The target is a HEPN domain-containing protein from Pseudomonadota: MYEKGRSFVMAGGLVKAYEGHRFVYLHLLCQGLECIGKALLLAHDYGKYEPILRKDFGHDLEVLVAEVDRNAGGPFLSSQSTSELKLLNAYYKRHMLRYGDAGDFNKESLQVCADHLHSDLVNCLTELNEIFATEKGDA

The starting nanobody, numbered sequentially along its chain: QLQLVESGGGLVQAGGSMRLSCAASGSIIGYVMGWHRQAPGKQRELVAAIDDDQIIYDDSVKGRFTISRDNTKNTVYLQMNSLKVEDTAVYYCARRQERKVPFPLYWGQGTQVTVSS

In silico complex, binder last:
Amino acid sequence: MYEKGRSFVMAGGLVKAYEGHRFVYLHLLCQGLECIGKALLLAHDYGKYEPILRKDFGHDLEVLVAEVDRNAGGPFLSSQSTSELKLLNAYYKRHMLRYGDAGDFNKESLQVCADHLHSDLVNCLTELNEIFATEKGDA
Amino acid sequence: QLQLVESGGGLVQAGGSMRLSCAASGSIIGYVMGWHRQAPGKQRELVAAIDDDQIIYDDSVKGRFTISRDNTKNTVYLQMNSLKVEDTAVYYCARRQERKVPFPLYWGQGTQVTVSS
């Protein structure tokens, strides 16, 4: 779960660096956050979260991050990233970044930004790698 | 190695107020600090958290509890107003061990808060 999430964040960075499609960039970051958030909950309490991740969170990133925050003793994301996520999640939870066309995003909403979210995710990867290297000790 | 010491708990009537304090043996700057509680027979749950950027509250305490901090004293506070019997729990102070990732946490020993009807 975590390695897939990390790979999505890195892939999003490549799409942005090579001026790829903006919706692909945004979608990859959202997928990265989803996988990372679920991995954090499973690492924290596998028995509690394994049965509910599919039912209770779906693709709602705000619900997922709120549950991470509850177990983390406070906010995982910065306030700027949280503000970005509120708008991104409106599109992501309805699969609009994946299946929508340009008409599904009105032109005013094309101003959706993920710069802070991207930076927050990248900046914590080293510490997250250490956490999940410990948790991946199982055969 | 970081020590967290809670104080201010006790017995209070429903509708009353109480202020908890948490003194840290080291810096709280750059860290997420939080208050958690554990009622009898329940799992420990986040009540409120604070860092340099934002404050969050559990929905059950919004408008009644206020978290604050004094960075010069390395101390975090929880002002609890309009207390209800369901607020009865052991309250724990916590600080993240790392600045950027959510786990693990340092924990205090806890302070009992009892709200009588």

All structures and binding outcomes here are computed predictions, not measurements.

The binder's Arg96, in CDR3, hydrogen-bonds to the target backbone at Ala72, Gly74 and Pro75, while its Val101 touches target Glu127, Leu128 and Ile131. Does leucine in place of Arg96, with isoleucine in place of Val101, improve predicted recognition?

Result: No, predicted recognition worsens greatly, and the starting design remains the reference. No reliable pose emerges. Losing arginine's hydrogen bonds is a plausible cause, though this round cannot separate the mutations.

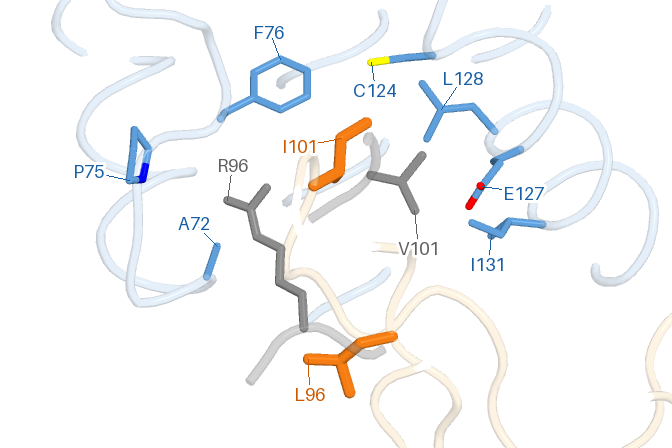
Leu96 and Ile101 near target Ala72 and Glu127, with old side chains gray, new ones orange and target residues blue. Throughout, dashed lines are the polar contacts of just the one model drawn; the description keeps to bonds found in a majority of the models.

In CDR3, Leu105 rests against target Ala72. Could you say whether tryptophan in place of Leu105 is favourable?

Result: No, it is predicted to be unfavourable. The binder's placement becomes uncertain; perhaps the large ring does not fit.

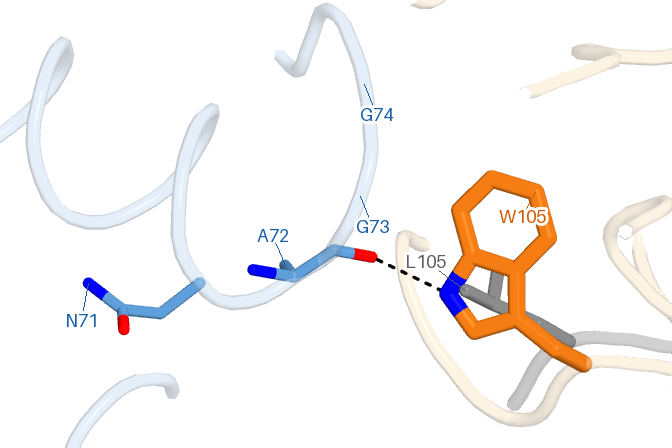
Tryptophan in place of Leu105, beside target Ala72 and Gly73.

Val32 in CDR1 touches target Gly74, and Pro102 in CDR3 meets target Leu40, Ala72 and Phe76. In which direction does tyrosine in place of Val32, with valine in place of Pro102, push binding?

Result: Downward, in the prediction. There is no dependable structure to explain why, and neither mutation can be blamed individually.

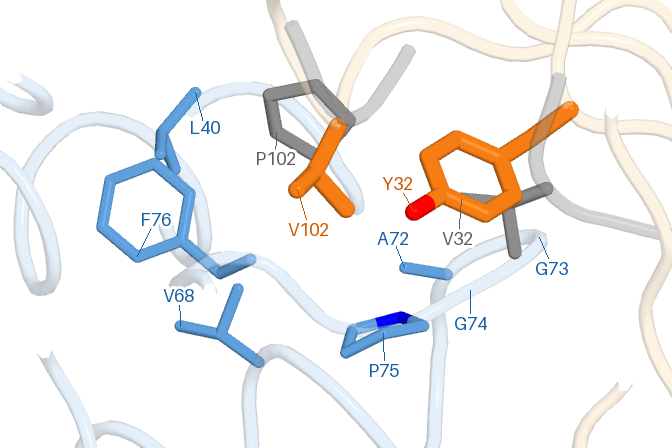
Tyr32 and Val102 with target Leu40, Gly74 and Phe76.

You need a binder at least as good as the reference. Does tryptophan in place of Arg96, which bonds to the target backbone, clear that bar?

Result: No, predicted binding falls far short, with no trustworthy pose. A rigid indole probably cannot reproduce the hydrogen bonds that arginine's flexible, branched side chain offers to backbone carbonyls.

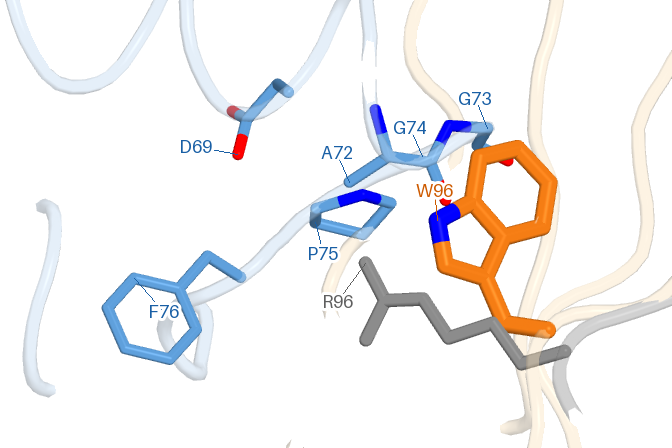
The Trp96 variant laid onto the reference pose, near target Ala72, Gly74 and Pro75.

Ile56 in CDR2 lies against target Gly74 and Pro75, both also partners of the binder's Arg96. Does tyrosine in place of Ile56, together with tryptophan in place of Arg96, improve recognition?

Result: No, modelled recognition is far worse, and the pose is unresolved. Trp96 alone does similar damage, so Tyr56 offers no evident rescue.

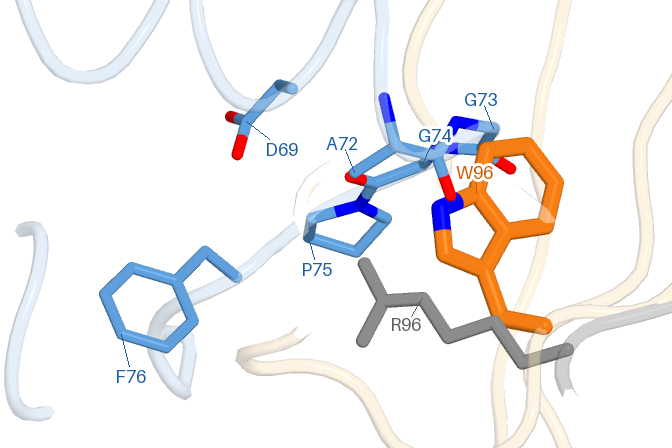
Trp96 of the double variant, overlaid on the reference pose near target Ala72 and Pro75.

Phe103 in CDR3 sits against target Leu40, His44, Asn71 and Ala72. Is tyrosine in place of Phe103 a favourable change?

Result: It is neutral in the prediction and is not kept. The ring retains its contacts and adds a hydrogen bond to the backbone of target Val68, which may only repay the cost of taking the hydroxyl out of water.

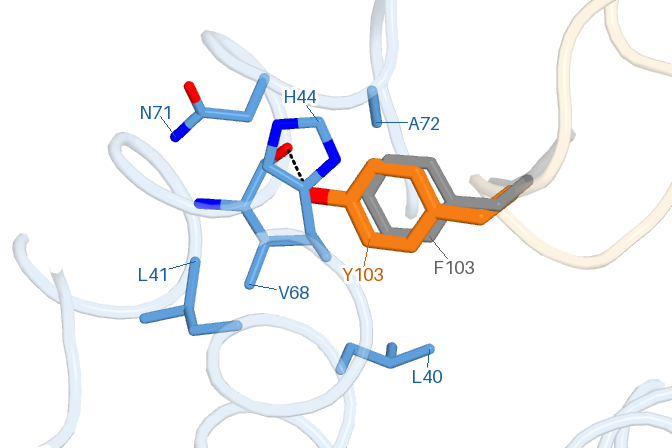
Tyrosine in place of Phe103, among target Leu40, His44 and Val68.

In which direction does glycine in place of Phe103 push binding, given the ring's contacts with that same patch?

Result: Predicted binding moves upward, and Gly103 enters the reference. Glycine only grazes target Ala72, but the binder's Val32, Val101 and Pro102 gain contacts with target Pro75, Cys124 and Val68, respectively. Val101 loses its backbone bond to target Glu127. Removing the ring may let the loop settle more comfortably.

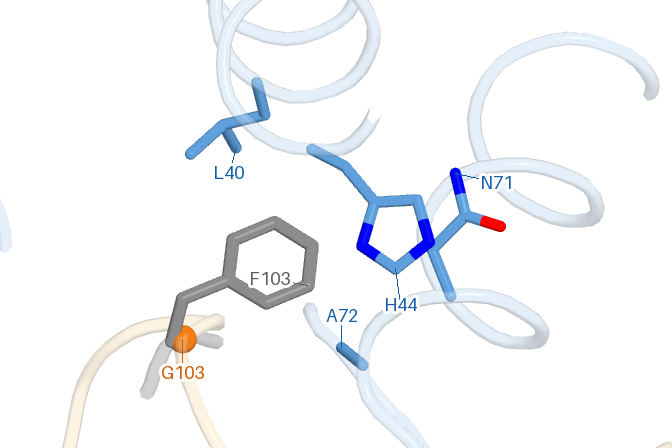
Glycine in place of Phe103, near target His44 and Ala72.

The binder's Pro102 now touches target Leu40, Val68, Ala72 and Phe76, while Gly103 brushes target Ala72. Does leucine in place of Pro102, with alanine in place of Gly103, at least match the reference?

Result: Yes, it surpasses it in predicted binding, and both mutations carry forward. Leu102 meets target Leu40, Glu127, Leu128 and Ile131, and the backbones of binder residues 101 and 102 bond to that glutamate. Ala103 makes no lasting contact. Proline lacks a backbone NH, so gaining one may help, although neither mutation is tested alone.

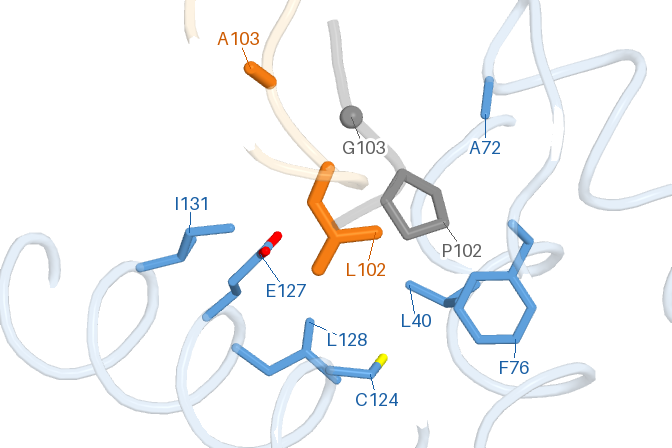
Leu102 and Ala103 with target Leu40, Glu127 and Ile131.

Does alanine in place of Leu102, whose side chain lies against target Leu40, Glu127, Leu128 and Ile131, improve recognition?

Result: Yes, computed recognition improves, making this the reference. Ala102 gives up the packing but keeps the backbone bond to target Glu127, and binder Arg99 now reaches target Ser78. The backbone seems to matter more here than hydrophobic bulk.

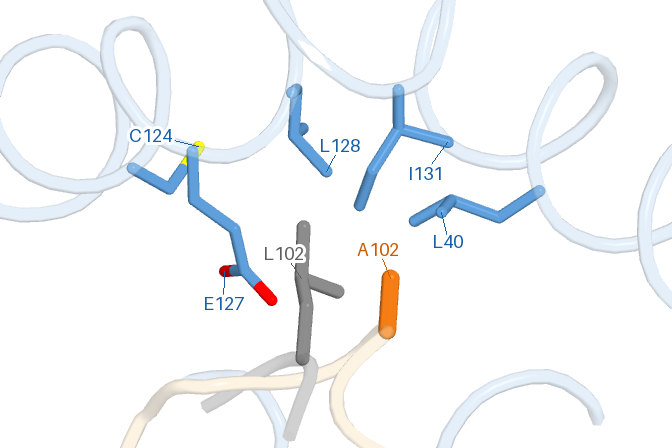
Alanine in place of Leu102, near target Glu127 and Leu128.

Asp53 in CDR2 hydrogen-bonds to both the backbone and side chain of target Ser79. Would you call tyrosine in place of Asp53 favourable?

Result: No, the prediction is unfavourable. Tyrosine finds no stable partner. A compact carboxylate probably suits the serine's NH and hydroxyl better.

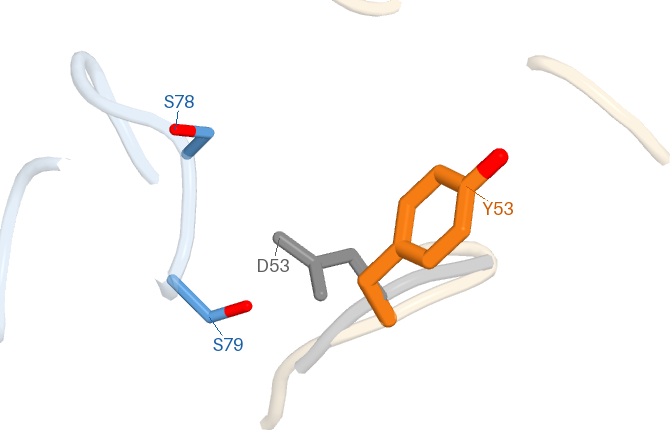
Tyrosine in place of Asp53, beside target Ser78 and Ser79.

Gln54 in CDR2 touches target Pro75 and Ser79 and bonds to the backbone of target Leu77. Which way does arginine in place of Gln54 push binding?

Result: Nowhere; predicted binding stays about level, and glutamine remains. Arginine preserves those interactions, touches target Ser78 and bonds to target Thr82. Immobilising a longer side chain may offset the gains.

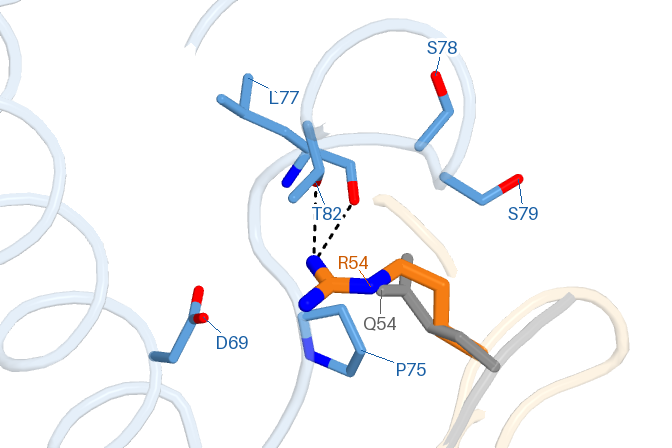
Arginine in place of Gln54, with target Leu77, Ser78 and Thr82.

Lys100 in CDR3 leans on target Glu127. Is the variant with asparagine in place of Lys100 at least as good as the reference?

Result: No, its predicted binding falls short. Asparagine still touches the glutamate, but binder Ala102 loses its backbone bond there. That loss, and removing a positive charge beside an acid, may explain the decline.

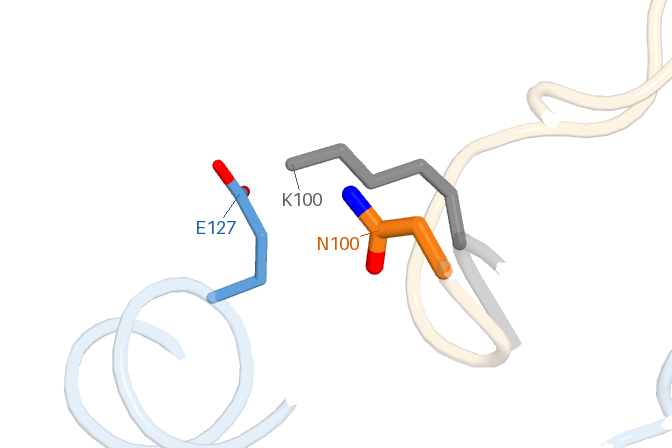
Asparagine in place of Lys100, beside target Glu127.

The binder's Ile56 still contacts target Gly74 and Pro75. Does tryptophan in place of Ile56 improve recognition?

Result: No, modelled recognition is essentially unaffected, so isoleucine stays. Tryptophan lies against target Asp69, Arg70 and Pro75 and bonds to the aspartate, apparently exchanging one adequate fit for another.

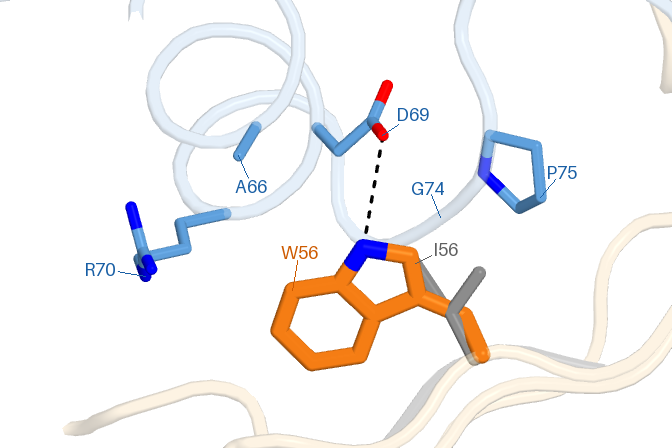
Tryptophan in place of Ile56, near target Asp69, Arg70 and Pro75.

Asp51 in CDR2 makes only glancing contact with target Pro75. Could you say whether leucine in place of Asp51 is favourable?

Result: No, it is predicted to be strongly unfavourable. Leucine presses against the proline and contacts appear elsewhere, but target Ser79 loses its backbone bond to binder Asp53 and its contact with binder Gln54. Asp51 may hold CDR2 in shape.

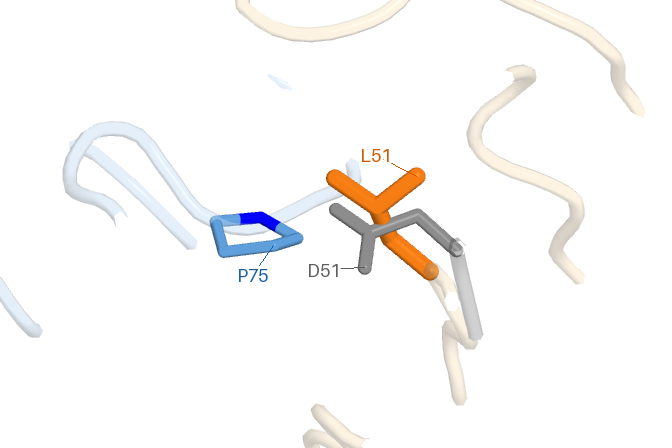
Leucine in place of Asp51, beside target Pro75.

The binder's Arg96 now rests on target Ala72 and bonds to its backbone. In which direction does leucine in place of Arg96, on its own, push binding?

Result: Sharply downward in the prediction, leaving no credible pose. As with tryptophan, the likely problem is losing arginine's reach and hydrogen bonding.

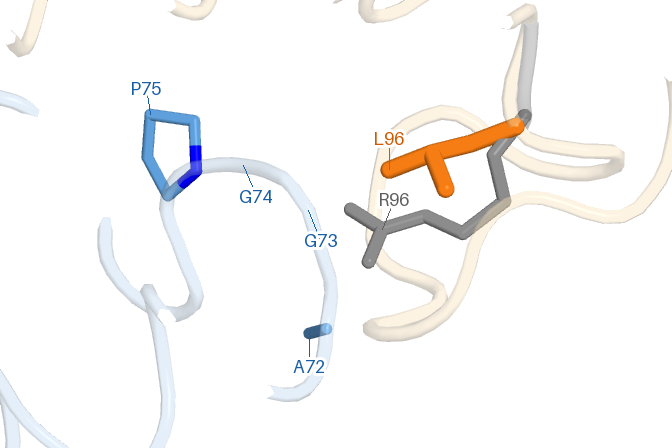
The Leu96 variant laid onto the reference pose, near target Ala72 and Gly74.

The best design carries alanine in place of both Pro102 and Phe103, and its predicted binding ranks far above that of the start: QLQLVESGGGLVQAGGSMRLSCAASGSIIGYVMGWHRQAPGKQRELVAAIDDDQIIYDDSVKGRFTISRDNTKNTVYLQMNSLKVEDTAVYYCARRQERKVAAPLYWGQGTQVTVSS

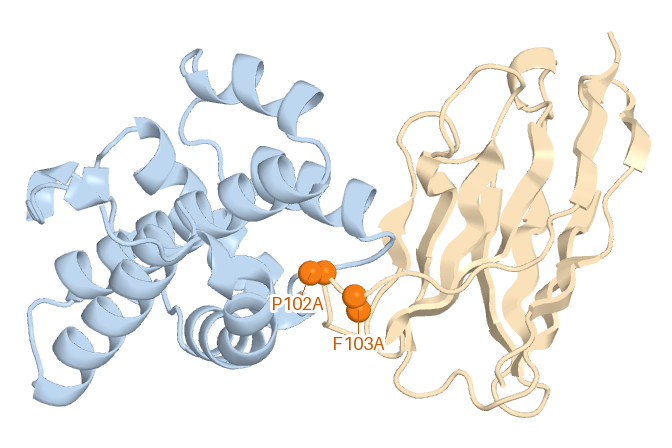
The final complex, with the target pale blue, the binder pale orange and side chains differing from the start as orange spheres.

The predictions favour a binder that grips the target's backbone in and around its 73–78 loop: arginine at binder position 96 for target Ala72, aspartate at 53 for target Ser79, and glutamine or arginine at 54 for target Leu77. Facing target Glu127, they favour lysine at 100 and small alanines at 102 and 103, whose backbones both bond to it in the final model. Binder Val101 supplies hydrophobic contact with target Leu40 and Phe76, and position 56 accepts isoleucine or tryptophan.

They disfavour hydrophobic replacements for the binder's Arg96 or Asp51 and large rings at 53 or 105. Extra contacts alone are a poor guide to better predicted binding.